# Editing a minibinder against a bAvd-like protein

The target was a bAvd-like domain-containing protein from the Patescibacteria group.

Target sequence: MSIHTHTPIVEFGPDIPIFTKLYALYSAIAETLPSFPKTQRYSLGERLERIMLDILELLFFVPLSPNKLETLQAMSVKVDLLKVLLRLAKDTQSISEGRYLNLQEMLQEIGKMLGGWIRATKQTEKT

Starting binder: GEEEEKEAIKKQYAKLWKKLVDVQGDLSKKRLKKAGDEDAEKIKQIFLSNARRLAAAAVLMNEDDAYEFHRRLKKVQADVIAESQ

Predicted structure:
Amino acid sequence: MSIHTHTPIVEFGPDIPIFTKLYALYSAIAETLPSFPKTQRYSLGERLERIMLDILELLFFVPLSPNKLETLQAMSVKVDLLKVLLRLAKDTQSISEGRYLNLQEMLQEIGKMLGGWIRATKQTEKT
Amino acid sequence: GEEEEKEAIKKQYAKLWKKLVDVQGDLSKKRLKKAGDEDAEKIKQIFLSNARRLAAAAVLMNEDDAYEFHRRLKKVQADVIAESQ
């Protein structure tokens, strides 16, 4: 087992680690949106929030999904899209470079957790 | 057993889903307090669209959790609509 394996096994309890990270990222994005230029706030900004909700919806569905791997891979696609759109927000000056780096660090951590979860799920489904 | 574990998972997700409704409501109200009339309608419609998506998750809840979830959702919706006017 890798020392960096952070398989986010869904545990019964008040805190799910990947949810905590996603909630923090969602809150950080939402707090940033008022500083977007108005032309981008209700287009790019709204899209960032919708993608966060998409990821959270998929997360909540994973334990009930008949195909957990497919659900996790759909989350991974949304995470990758979010990375691209956060960079676009920086490139169009909707967020500062400092804010971009902070949000991207949060997103990279989520991506690592999700990647480990996908790998663990592939091993379980092969048995 | 396995059915007991699935039921516990459903109860945990019901709690988290309810928290998400509250977050959506709080964010929408904060934005509405700073918005002009033109933007208020956009903010309201984005919230209502997200609320419909969140409401669909209630089909995964047991009856008691679904009732409480819908009750909370209706209250949050009423608060956001009132703030948008």

All structures and effects on binding were predicted by computation, and none was measured in an experiment.

## Variant 1: L20->K + I43->M

In the starting binder, L20 on helix 1 lay against target L53 and L56, and I43 on helix 2 against target Y42. Predicted binding was much weaker after these edits, so the start remained the working design. No reliable bound structure emerged. Placing a charged lysine among leucines was a likely cause, although M43 may have contributed.

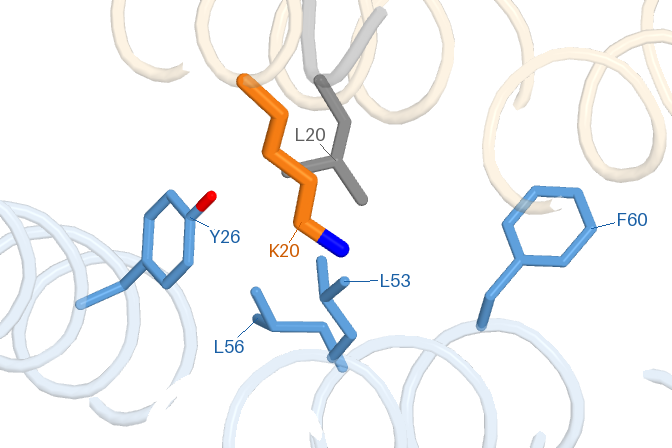
L20->K near target Y26, L53, L56 and F60, with the old side chain gray, the new one orange and target residues blue. Only one of the repeated predictions is pictured each time, with dashes for its possible hydrogen bonds; the description keeps to bonds found in a majority of the models.

## Variant 2: L20->V + R53->N

Binder L20 touched target L53 and L56, while R53 on helix 2 formed salt bridges with target D54 and E57. Predicted affinity decreased, and the edits were dropped. The binder could not be placed confidently, but valine may have been too short for the hydrophobic patch, and neutral asparagine could not supply salt bridges.

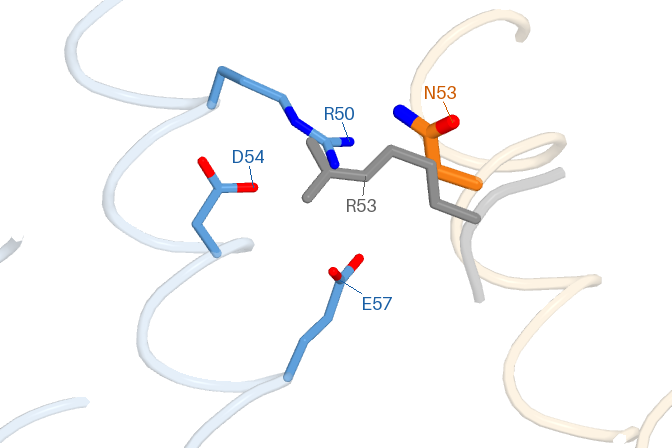
R53->N beside target R50, D54 and E57.

## Variant 3: Q24->L + D39->E

Binder Q24 on helix 1 hydrogen-bonded to target Y26. D39 on helix 2 paired with target K38 and touched target Y42. The edits were predicted to be beneficial and entered the working design.

E39 formed a salt bridge with target R41 and added a hydrogen bond to target Y42, probably through its longer reach. L24 only grazed target Y26, so the contacts pointed toward E39, though neither edit was tested alone.

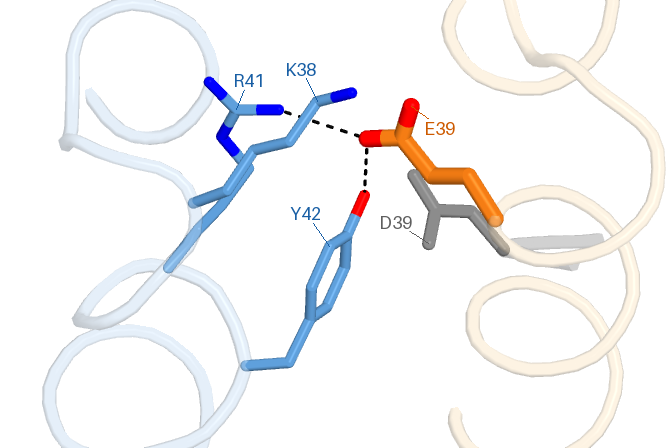
D39->E with target K38, R41 and Y42.

## Variant 4: V23->S + L27->H

On binder helix 1, V23 rested on target Y23, and L27 scarcely reached target A30. Predicted affinity increased greatly, and both edits were carried forward.

S23 kept the tyrosine contact, H27 settled against target A30, and binder L20 gained contact with target Y23. The small serine may have let the helix sit more snugly, while the flat histidine ring may have suited the surface around the alanine.

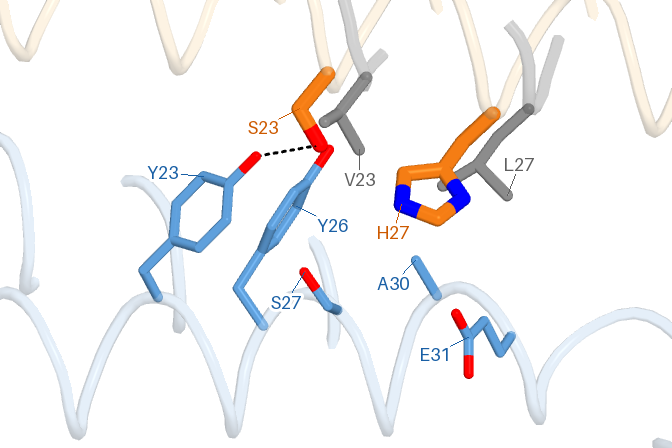
V23->S + L27->H facing target Y23, Y26, S27, A30 and E31.

## Variant 5: Y13->F + M61->F

Binder Y13 on helix 1 touched target F60, while M61, in a loop, had no consistent partner. This variant was expected to be a stronger binder and became the working design.

F13 nestled among target F12, I16, L59 and F60, and binder F61 also met target F60. Binder Q12 gained a hydrogen bond to the backbone of target P14. Rings without a polar hydroxyl plausibly suited this hydrophobic region.

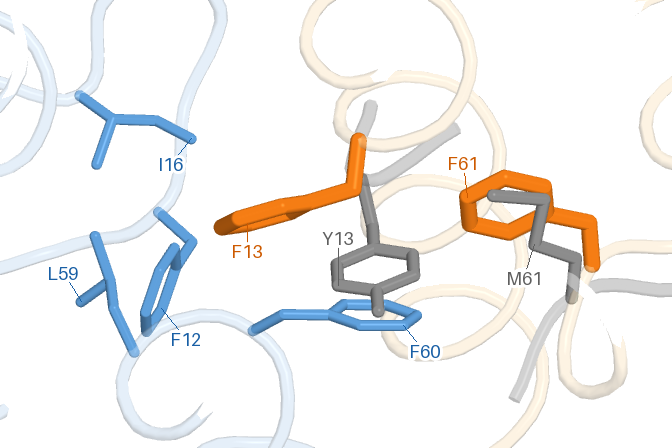
Y13->F + M61->F among target F12, I16, L59 and F60.

## Variant 6: F13->Y + L16->R

Binder F13 occupied the cluster of target F12, I16, L59 and F60, and L16, a turn along, touched target F19. Predicted binding was weaker, and neither edit was kept. Y13 hydrogen-bonded to target D15 but retained only F60 from the cluster, and binder Q12 lost its backbone bonds. R16 still touched target F19, perhaps at the cost of partly burying a charge.

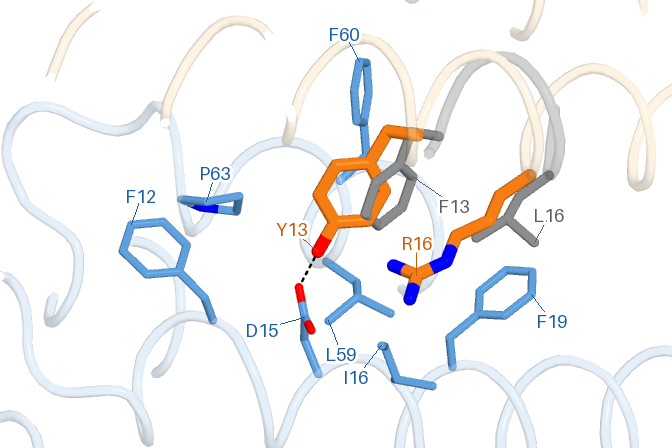
F13->Y + L16->R with target F12, D15, I16, F19, L59, F60 and P63.

## Variant 7: Q12->N + E39->L

Binder Q12 hydrogen-bonded to the backbone of target loop residues G13 and P14, while E39 engaged target R41 and Y42. The pair was predicted to be strongly deleterious and was discarded. No dependable pose was found. The shorter asparagine might have missed the loop, and leucine could not replace glutamate's polar bonds.

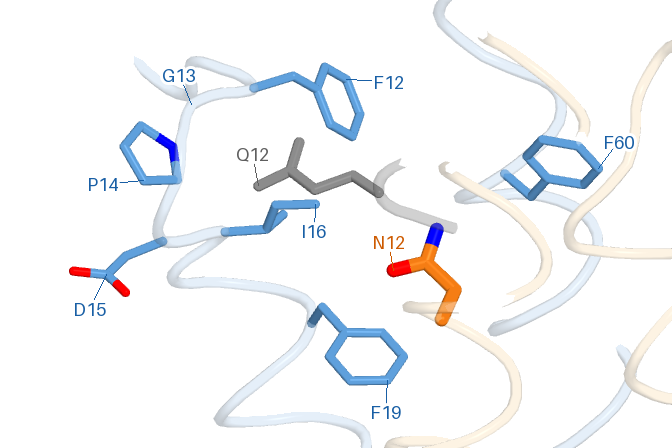
Q12->N, overlaid on the working design's pose, near target G13, P14 and I16.

## Variant 8: W17->R + R53->I

W17 on binder helix 1 covered target L56, E57 and F60, and R53 paired with target D54 and E57. Predicted affinity fell sharply, leaving the working design unchanged. R17 touched only target F60, and I53 only target R50. Losing the broad tryptophan ring together with the salt bridges probably explained the fall.

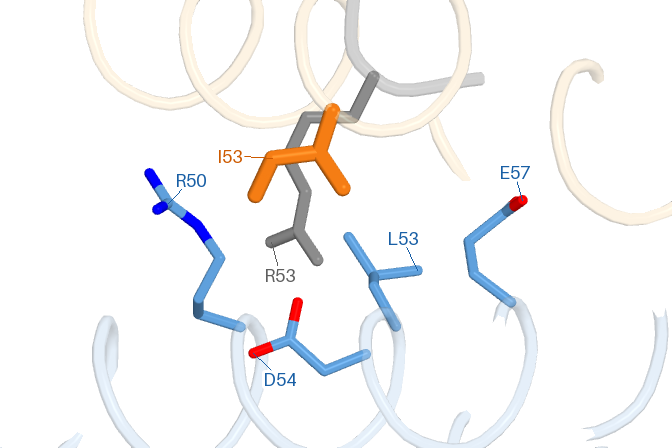
R53->I near target R50, L53, D54 and E57.

## Variant 9: S23->V + H27->L

Binder S23 touched target Y23, and H27 touched target A30. Restoring the starting residues made predicted binding much weaker, so serine and histidine stayed. V23 and L27 kept those partners, but binder L20 lost target L53. As in variant 4, this pair seemed to influence how the neighbouring part of the helix was seated.

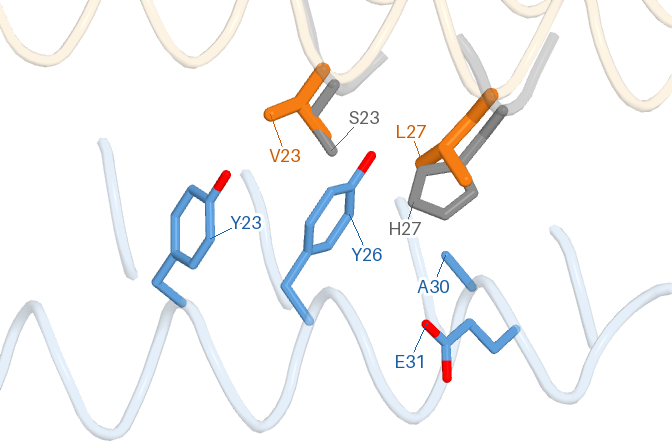
S23->V + H27->L opposite target Y23, Y26, A30 and E31.

## Variant 10: F13->Y + H27->L

Binder F13 sat in the hydrophobic cluster, and H27 lay on target A30. The variant was expected to be a much weaker binder and was set aside. Y13 hydrogen-bonded to the backbone of target L59 but lost target F12. L27 still met target A30, yet binder L20 again lost target L53, suggesting that H27 mattered even with S23 present.

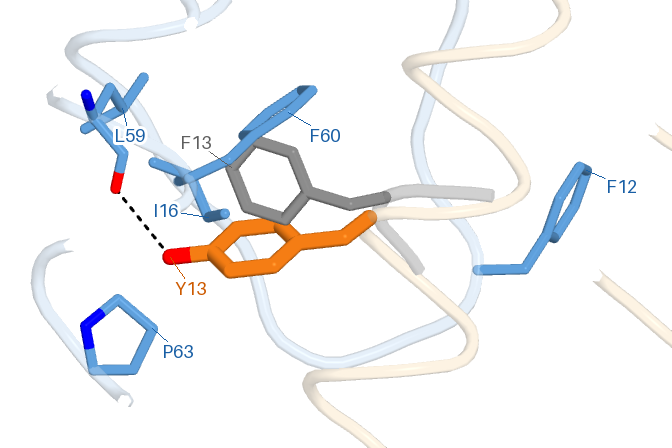
F13->Y beside target F12, I16, L59, F60 and P63.

## Variant 11: K10->I + F61->I

K10 on binder helix 1 leaned on target L64, and loop residue F61 on target F60. Predicted affinity decreased, and the working design stood. Both isoleucines kept the same partners, so the contacts did not explain the loss.

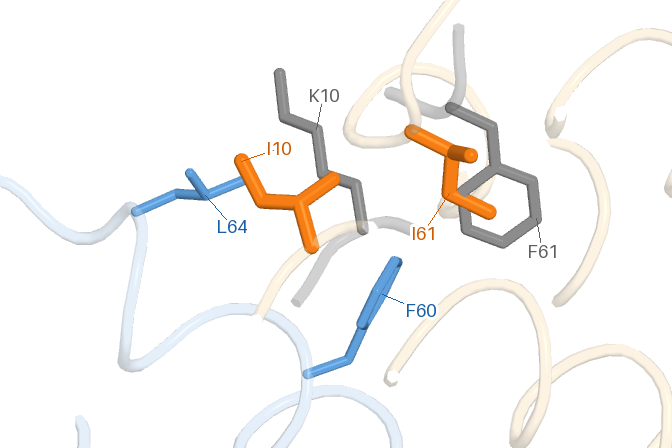
K10->I + F61->I with target F60 and L64.

## Variant 12: R31->L + L60->K

R31 on binder helix 1 formed a salt bridge with target E49, bonded to the backbone of target A30 and touched target L33. L60 on helix 2 met target F60. Predicted binding was far weaker, and the edits were rejected. L31 instead touched target P34, and K60 target F61. Removing arginine's polar anchors and adding charge beside aromatic rings could both have been costly.

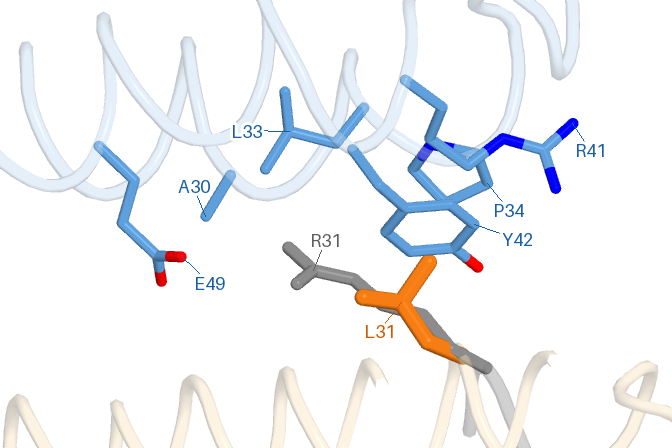
R31->L near target A30, L33, P34 and E49.

## Variant 13: F13->Y + A14->S

Binder F13 contacted the hydrophobic cluster, whereas its neighbour A14 had no stable target contact. The edits were predicted to be deleterious and were not kept. Y13 bonded to the backbone of target L59 and reached target P63, but lost target F12. Since S14 also lacked a steady partner, tyrosine was the likelier cause, though serine can destabilize a helix.

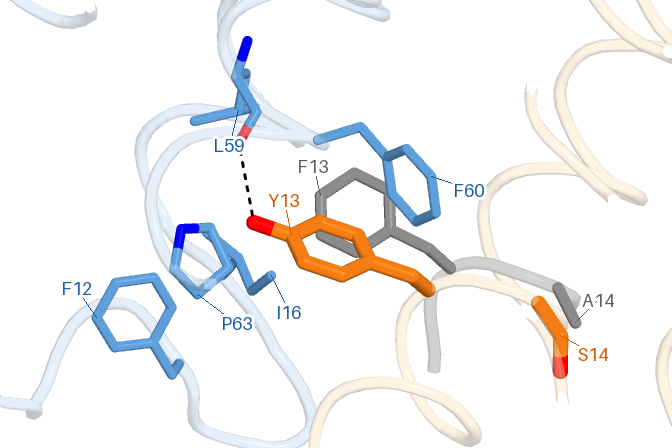
F13->Y + A14->S with target F12, I16, L59, F60 and P63.

## Variant 14: F13->Y + S23->V

Binder F13 lay within the cluster, and S23 against target Y23. Predicted affinity decreased greatly, so both residues were retained. Y13 again lost target F12. V23 touched target Y23 and Y26, while binder L20 lost target Y23 and binder R31 lost its backbone bond. The larger penalty than in variant 13 suggested that valine's bulk disturbed the seating of helix 1.

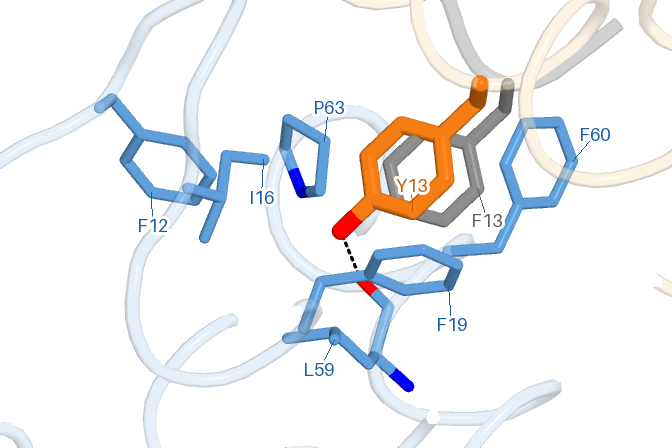
F13->Y among target F12, I16, F19, L59, F60 and P63.

## Variant 15: S23->T + E39->A

Binder S23 touched target Y23, and E39 bonded to target R41 and Y42. This variant was expected to bind much more weakly and was dropped. Its placement was uncertain. Threonine, branched like valine, may have crowded the target tyrosine, while alanine removed the carboxylate needed for E39's bonds.

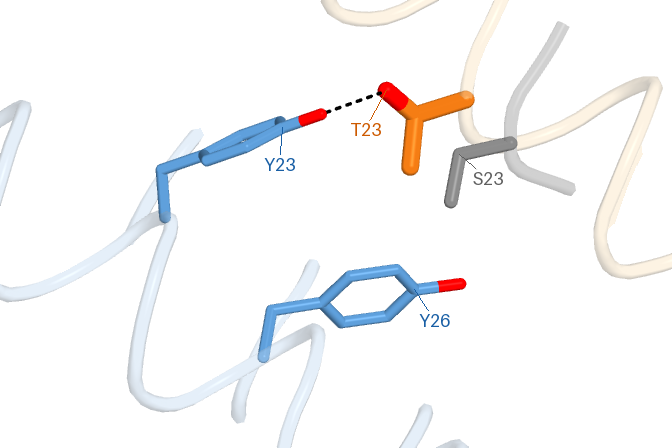
S23->T beside target Y23 and Y26.

## Variant 16: S23->K + L24->K

Binder S23 rested on target Y23, while L24 only brushed target Y26. The lysines were predicted to be highly deleterious and were not adopted. No trustworthy complex resulted, possibly because long, charged side chains fitted poorly where the helices approached closely.

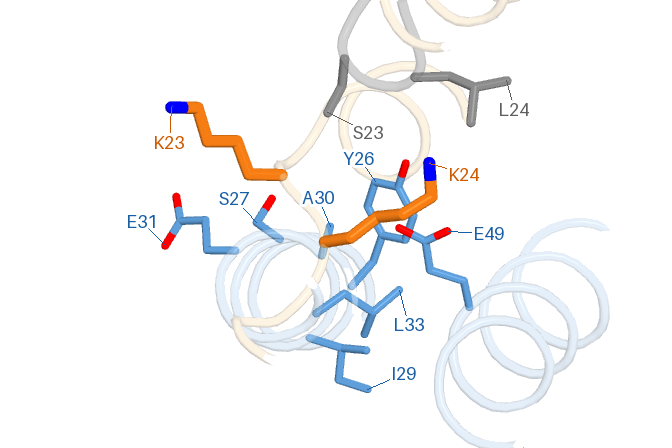
S23->K + L24->K, overlaid on the working design's pose, near target Y26, S27, A30 and E31.

## Variant 17: F13->V + R53->M

Binder F13 filled the cluster, and R53 paired with target D54 and E57 while lying near the like charge of target R50. The combination was predicted to be about neutral, and the working design stayed.

V13 touched only target F60. M53 lay along target R50, L53 and E57, and binder S49 and N50 gained hydrogen bonds to target R50. These gains and relief of repulsion may have offset the lost contacts.

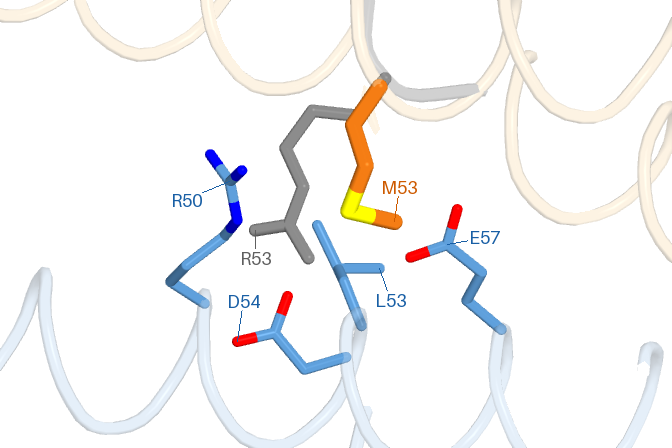
R53->M with target R50, L53, D54 and E57.

## Variant 18: F13->Y + N50->H

Binder F13 engaged the cluster, and N50 on helix 2 touched target L53. Predicted binding was weaker, and the edits were discarded. H50 added contact with target R50, but Y13 lost target F12 and binder Q12 lost target I16. Every F13->Y variant had lost the F12 contact, suggesting that the hydroxyl shifted the ring.

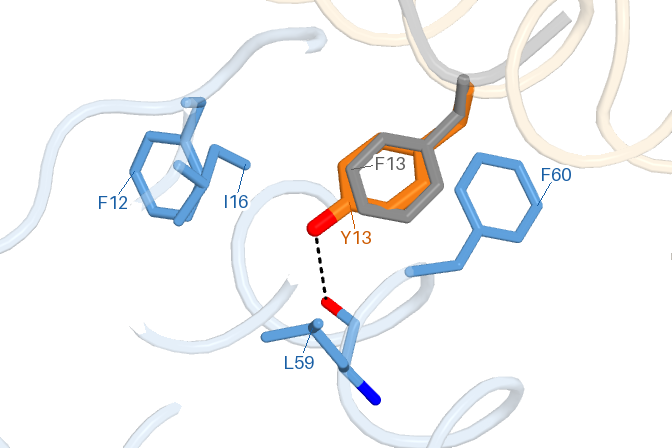
F13->Y near target F12, I16, L59 and F60.

## The final design and what the target favored

The best design combined Q24->L + D39->E + V23->S + L27->H + Y13->F + M61->F. Its interface was modelled with confidence, and its predicted binding was much stronger than that of the start.

Final binder: GEEEEKEAIKKQFAKLWKKLVDSLGDHSKKRLKKAGDEEAEKIKQIFLSNARRLAAAAVLFNEDDAYEFHRRLKKVQADVIAESQ

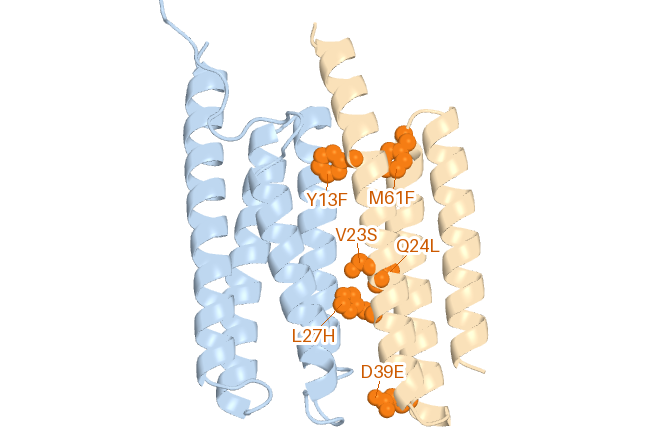
The final complex, with the target pale blue, the binder pale orange and side chains that differ from the start as orange spheres.

The predictions favored a hydrophobic face on binder helix 1, with F13 in the cluster around target F60, and W17 and L20 near target L56. Binder L60 and F61 also covered target F60. Further along helix 1, a small serine at 23 paired with histidine at 27 gave the largest predicted gain.

Around this face, the models favored long polar side chains: binder Q12 for the target loop backbone, R31 for target E49, and E39 for target R41 and Y42. Binder position 53 accepted arginine or, alongside V13, methionine.

The predictions disfavored tyrosine at binder position 13, residues larger than serine at 23, leucine at 27, nonpolar residues at 31 or 39, and positive charges at 16, 17, 20 or 60. Because edits always came in pairs, each single-position preference remained an inference.